Student: A tryptophan sits among the methionines and glutamates of this site on the BRCT domain of mouse ECT2. How does our minibinder meet it?

The target sequence is: FKVPPFQDCILSFLGFSDEEKHSMEEMTEMQGGSYLPVGDERCTHLIVEENTVKDLPFEPSKKLFVVKQEWFWGSIQMDARAGETMYLY

The starting binder is: SRRLTKMIRRYEKLIKRLKGFLADTKARLKFVQERYRNGDGPDKAADAARIVELKAKIELFIVVIQKFQRQLAEVKAELAAQ

Here is the predicted structure of the unmutated complex.
Amino acid sequence: FKVPPFQDCILSFLGFSDEEKHSMEEMTEMQGGSYLPVGDERCTHLIVEENTVKDLPFEPSKKLFVVKQEWFWGSIQMDARAGETMYLY
Amino acid sequence: SRRLTKMIRRYEKLIKRLKGFLADTKARLKFVQERYRNGDGPDKAADAARIVELKAKIELFIVVIQKFQRQLAEVKAELAAQ
Repeated sequence: FKVPPFQDCILSFLGFSDEEKHSMEEMTEMQGGSYLPVGDERCTHLIVEENTVKDLPFEPSKKLFVVKQEWFWGSIQMDARAGETMYLY
Repeated sequence: SRRLTKMIRRYEKLIKRLKGFLADTKARLKFVQERYRNGDGPDKAADAARIVELKAKIELFIVVIQKFQRQLAEVKAELAAQ
């Protein structure tokens, strides 16, 4: 049996409407992950809506993956955590 | 069951949001395709690359929507069997 796509992932979401973010947060939990506010140092990933975000509101740490939303949906489609480097923002 | 009903609502919301993302992406593709056909500017190669990217994004949203629709049907069947 496969490991859930977002196991050990702590996601944050930037550039989505409140309704979009809420739905993606619920999906995150359904897929084995958790979520925290943008900028929390515990986050492993920042999921960005690239059409609404032109500049990040903070300097991301080197440990934080800053990825386009395709990483999120691609991981769900694959039933496995996708490679982040293909989806860097 | 309360768990199954909650899951149905979550999937329905997700499908609704994904259909919105899909519609937005299709609109962006149409805009870039029209600019590509009409544009004589120096960014024609950039527009061609963006068209490829947008088509791939549309396909991703379509397959995820189909996946969630199947999962929703499974949860509804489980609830009806109780």

Tutor: Everything said here about structures and binding comes from computational prediction rather than measurement. The tryptophan is target W73, surrounded by L18 and F21 from the binder's first helix and L60, F61, V64 and F68 from its second. Each round compares a variant with the working design, the highest ranked so far.

Student: What does R10K do in the first helix?

Tutor: It is probably a poorer predicted binder, so the start remains the working design. Arginine lies against target E26 and M30, while the shorter lysine keeps only M30. Binder E53 also ends up near target E50, where the like charges may repel.

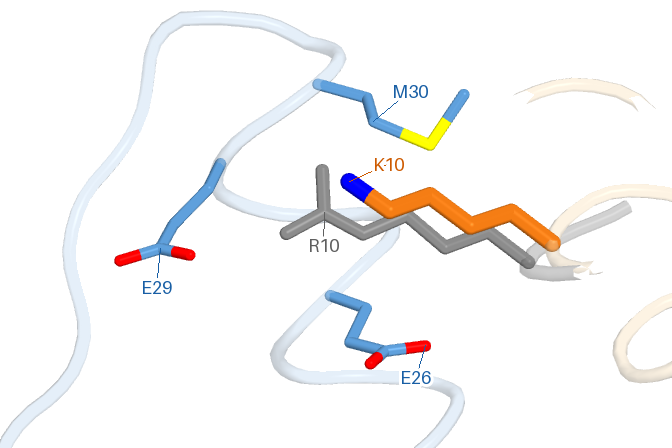
R10K beside target E26, E29 and M30, with the old side chain gray, the new one orange and target residues blue. Only one of the repeated predictions is pictured each time, with dashes for its possible hydrogen bonds; the text goes by what most predictions agree on, which may be fewer bonds.

Student: How about K16R+K44P+K57T+V63A?

Tutor: The combination is predicted to strengthen binding and becomes the working design. In the second helix, K57 forms salt bridges with target E50 and E70; threonine instead hydrogen-bonds to E70 while still resting against it. A63 only grazes target Q77, which valine contacts more fully, and positions 16 and 44 have no stable contact before or after. No single mutation can take the credit.

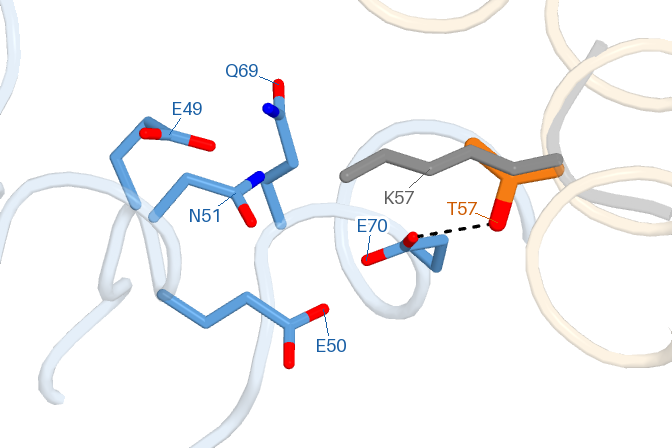
K57T near target E50, Q69 and E70.

Student: And K13S on that background?

Tutor: Predicted binding is essentially unchanged, so K13 stays. This first-helix position trades a salt bridge with target E26 for a hydrogen bond to target S23. Binder R10 picks up a salt bridge to E26, which may compensate.

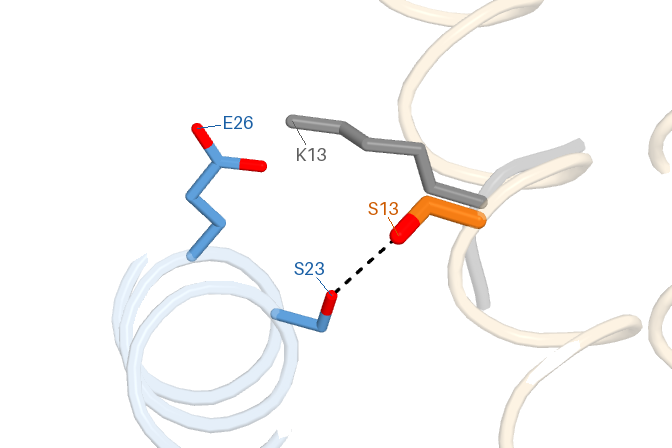
K13S with target S23 and E26.

Student: What if R10K is made in this working design?

Tutor: This time the computed effect is neutral, and arginine is retained. Either side chain only brushes target E26 and M30 here, so there may be less to lose than in the starting design.

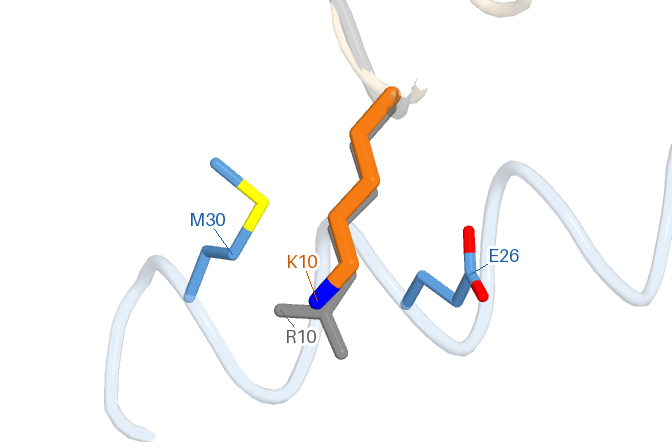
R10K next to target E26 and M30.

Student: What comes of L18M+F21N+A63G+K67Y?

Tutor: It is expected to bind about equally well and is not adopted. M18 keeps leucine's contact with target W73, and G63, like alanine, hardly reaches target Q77. N21 replaces phenylalanine's packing against target F16, E20 and W73 with a hydrogen bond to E20. Y67 gives up lysine's salt bridge to target D79 and leans on I76 and Q77. Gains and losses may cancel.

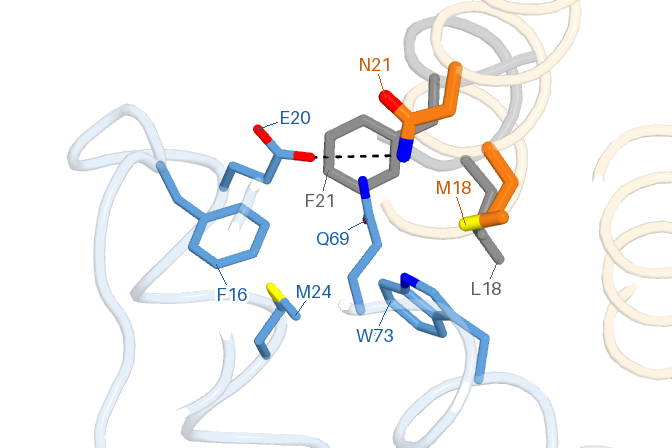
F21N+L18M among target F16, E20, M24 and W73.

Student: And R10S+Y11M+L18Y+F21R, all in the first helix?

Tutor: The predicted effect is strongly negative, and the set is dropped. In the working design, R10 skims target E26 and M30, Y11 rests on M30, and L18 and F21 both meet target W73. The variant cannot be placed reliably, so its contacts are unknown. A bulkier residue and a charge beside the tryptophan could disrupt packing, though neither is tested alone.

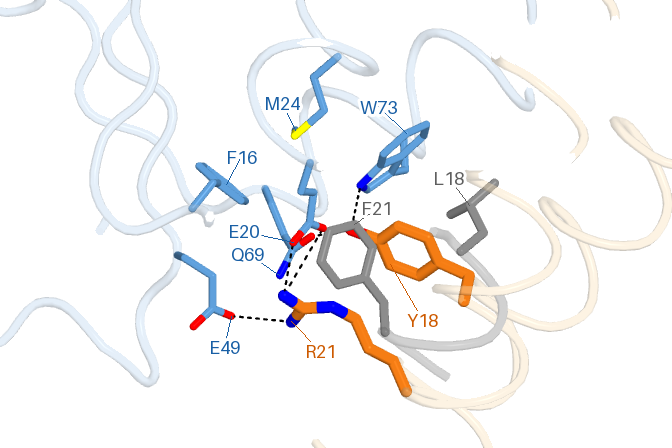
F21R+L18Y with target F16, E20, M24 and W73.

Student: What does K67M do by itself?

Tutor: It is predicted to weaken binding, so lysine stays. Methionine exchanges the salt bridge with target D79 for packing on I76 and Q77, while binder R50 loses its links to target E50 and N51. Losing charge pairs may be the cost, although the neutral set containing K67Y suggests that the D79 bridge can be compensated for.

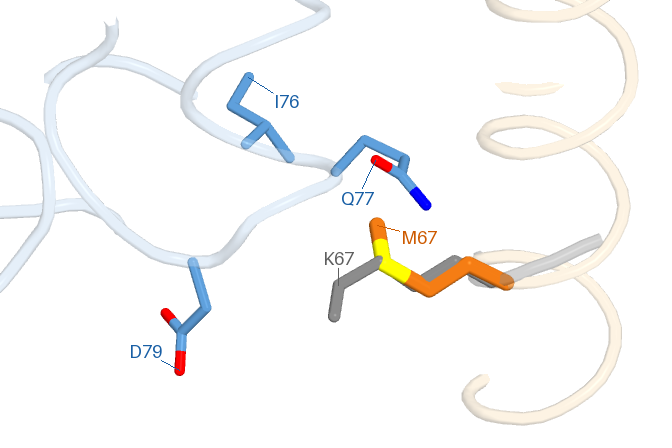
K67M beside target I76, Q77 and D79.

Student: How does R28Q fare in the first helix?

Tutor: It is computed to be unfavorable and is set aside. Arginine lies against target N51, whereas glutamine hydrogen-bonds to it. The contacts do not explain the decline, though removing a positive charge near an acidic surface might contribute.

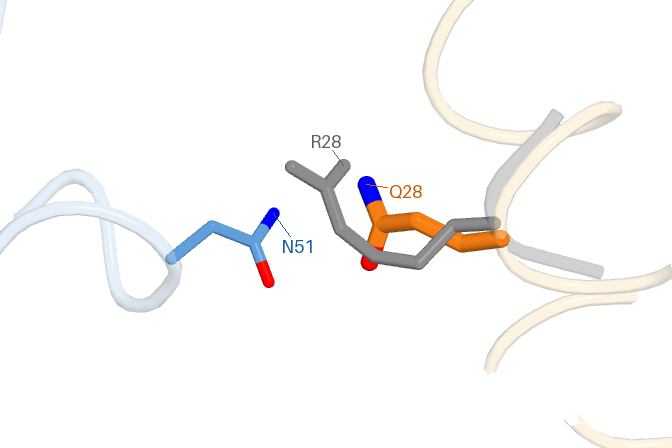
R28Q with target N51.

Student: What about the neighboring pair K13H+L14A?

Tutor: That is a better predicted binder, and both mutations carry forward. H13 loses lysine's salt bridge to target E26 and only grazes the surface. Leucine at 14 packs against target S23 and M27; alanine keeps M27 and makes a backbone hydrogen bond with S23. Binder R9 and R10 now form salt bridges with target E26, and R10 also with E29. Perhaps smaller side chains let the first helix settle more snugly, but their contributions cannot be separated.

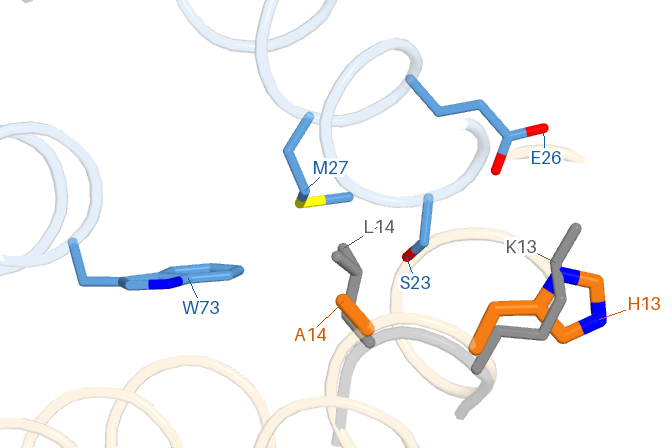
L14A+K13H near target S23, E26, M27 and W73.

Student: Where does Y11M+L60Y lead?

Tutor: It is expected to be a much weaker binder, so it is discarded. Y11 normally touches target M30, and L60 nestles among target E70, W73, G74 and Q77. No dependable bound arrangement emerges for the variant. Tyrosine may be too large for leucine's niche, but Y11M could also contribute.

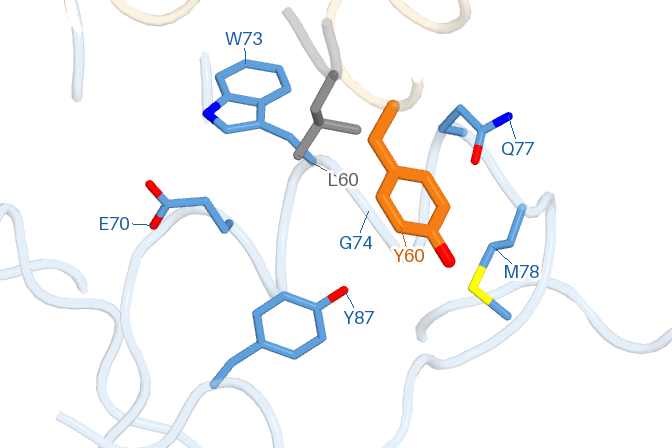
L60Y amid target E70, W73, G74 and Q77.

Student: And the round with R28T+F61M?

Tutor: Its predicted effect is negative, and neither mutation is kept. The short threonine loses arginine's hydrogen bond and packing with target N51. M61 still touches target W73, though without phenylalanine's aromatic ring. The result agrees with R28Q in suggesting that arginine suits position 28, but either mutation could be responsible.

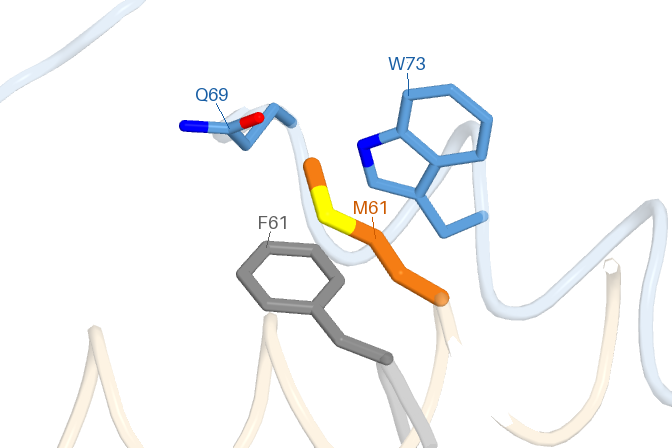
F61M beside target Q69 and W73.

Student: How does R10H+H13Q+L18V+T57Y compare?

Tutor: It is a poorer predicted binder, leaving the working design as it is. H10 hydrogen-bonds to target E26 and adds packing on M27, but lacks arginine's salt bridges to E26 and E29. Q13 remains marginal, and V18 still meets target W73. Y57 moves threonine's hydrogen bond from target E70 to target K68 and also reaches Y87. Binder R9 loses its salt bridge too, so lost charge pairing may outweigh the new contacts.

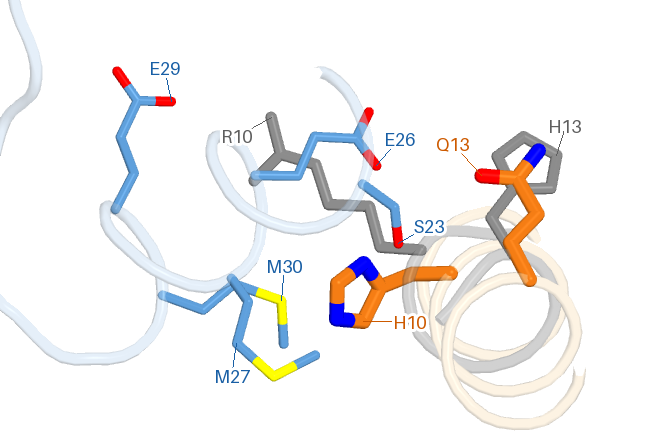
R10H+H13Q facing target S23, E26, E29 and M30.

Student: What happens with R9I+R10N+L60T+F61M?

Tutor: It is computed to be highly unfavorable and goes no further. The mutations remove both arginines that pair with target E26 and alter two residues lying against target W73. With no trustworthy model of this complex, I can only infer that disturbing both patches is too costly.

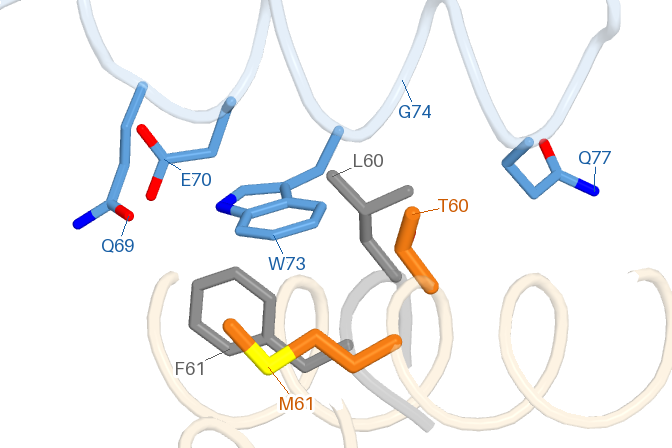
L60T+F61M with target E70, W73, G74 and Q77.

Student: What if T57R puts a positive charge back at 57?

Tutor: Predicted binding stays about level, so threonine remains. Arginine replaces the hydrogen bond to target E70 with salt bridges to E49, E50 and E70. Meanwhile, binder R9 loses its bridge to target E26, and binder A14 its hydrogen bond to target S23. Gains on one helix may be offset on the other.

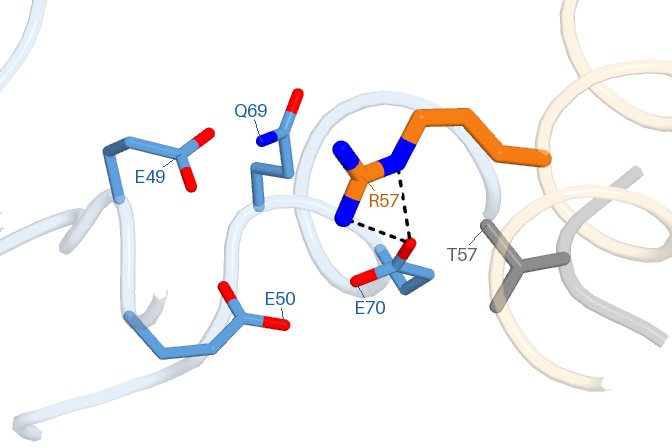
T57R near target E49, E50, Q69 and E70.

Student: And R17V, in the first helix?

Tutor: The predicted effect is positive, and V17 joins the working design. Arginine lies along target E19 and E20, forming a salt bridge with E19. Valine keeps only the E20 contact, but binder H13 now hydrogen-bonds to target E19 and packs against it and S23. The smaller residue plausibly makes room for the histidine, although binder A14 loses its backbone hydrogen bond.

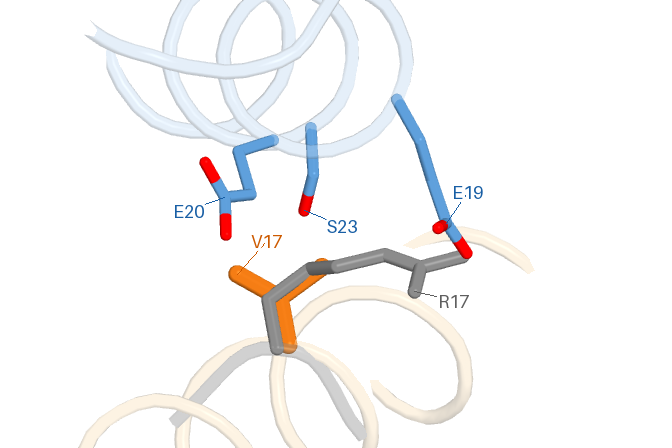
R17V beside target E19, E20 and S23.

Student: What does F21H+T57R+F61L+F68L do?

Tutor: It is predicted to weaken binding greatly and is rejected. H21 hydrogen-bonds to target E20 and Q69 but gives up packing on F16, E20, M24 and W73. L68 loses target W73 and scarcely reaches M27 and I76, while L61 keeps W73 but loses Q69. R57 again pairs with target E50 and E70. Since T57R alone is about neutral in an earlier round, the combined loss of the phenylalanines is the likelier cause.

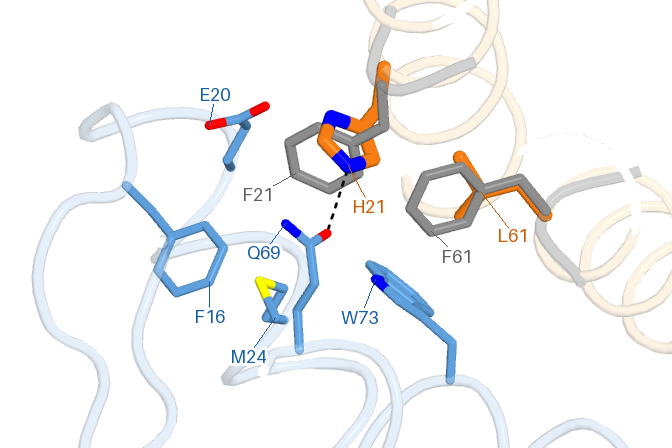
F21H+F61L among target F16, E20, M24, Q69 and W73.

Student: How about Y11V+R50K, one in each helix?

Tutor: There is no appreciable change in predicted binding, so neither is adopted. Where tyrosine rests on target M30, valine only brushes M27 and M30. Binder K50 preserves arginine's salt bridge to target E50 but drops the hydrogen bond to N51. Both positions appear to have some latitude.

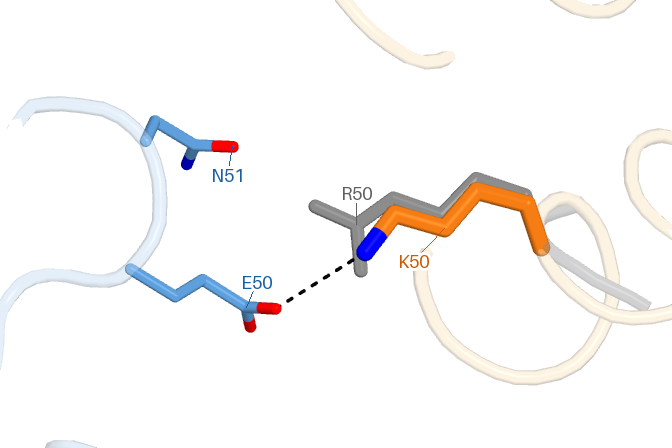
Binder R50K with target E50 and N51.

Student: Which design ranks highest overall?

Tutor: The one carrying K13H+L14A+K16R+R17V+K44P+K57T+V63A. It is expected to be a far stronger binder than the start, and its interface is modelled with confidence.

Its sequence is: SRRLTKMIRRYEHAIRVLKGFLADTKARLKFVQERYRNGDGPDPAADAARIVELKATIELFIAVIQKFQRQLAEVKAELAAQ

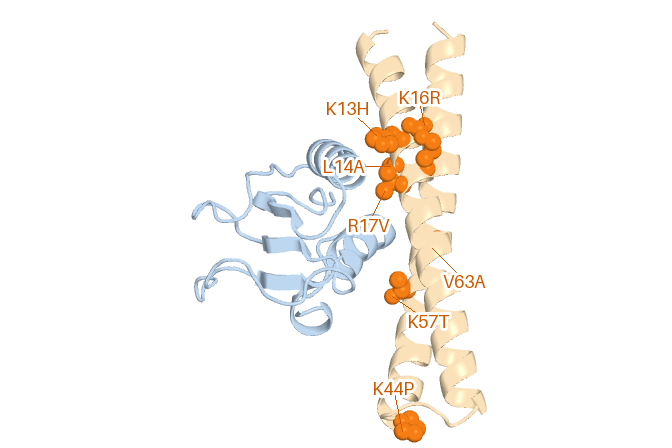
The whole final complex, with the target pale blue, the binder pale orange and side chains that differ from the start as orange spheres.

Student: So what does this target want from a binder?

Tutor: The predictions favor a hydrophobic cradle around target W73, built from binder L18, F21, L60, F61, V64 and F68, with aromatic rings at 21, 61 and 68 and aliphatic side chains at the others. Every large predicted loss involves this group, though always with several mutations together, and one set containing L18M+F21N is tolerated.

Around that core, they favor positive side chains facing the target's acids: binder R10 with target E26 and E29, arginine or lysine at binder position 50 with target E50, and binder K67 with target D79. Arginine is also preferred at 28, against target N51. Along the first helix, small A14 and V17 accompany a hydrogen-bonding H13, while threonine or arginine serves at 57 opposite target E70.

They argue against removing the charge at binder 28 or 67 alone, and call for caution with bulky, charged or multiple replacements in the cradle. An extra salt bridge need not improve predicted binding, so judge each one by what happens across the rest of the interface.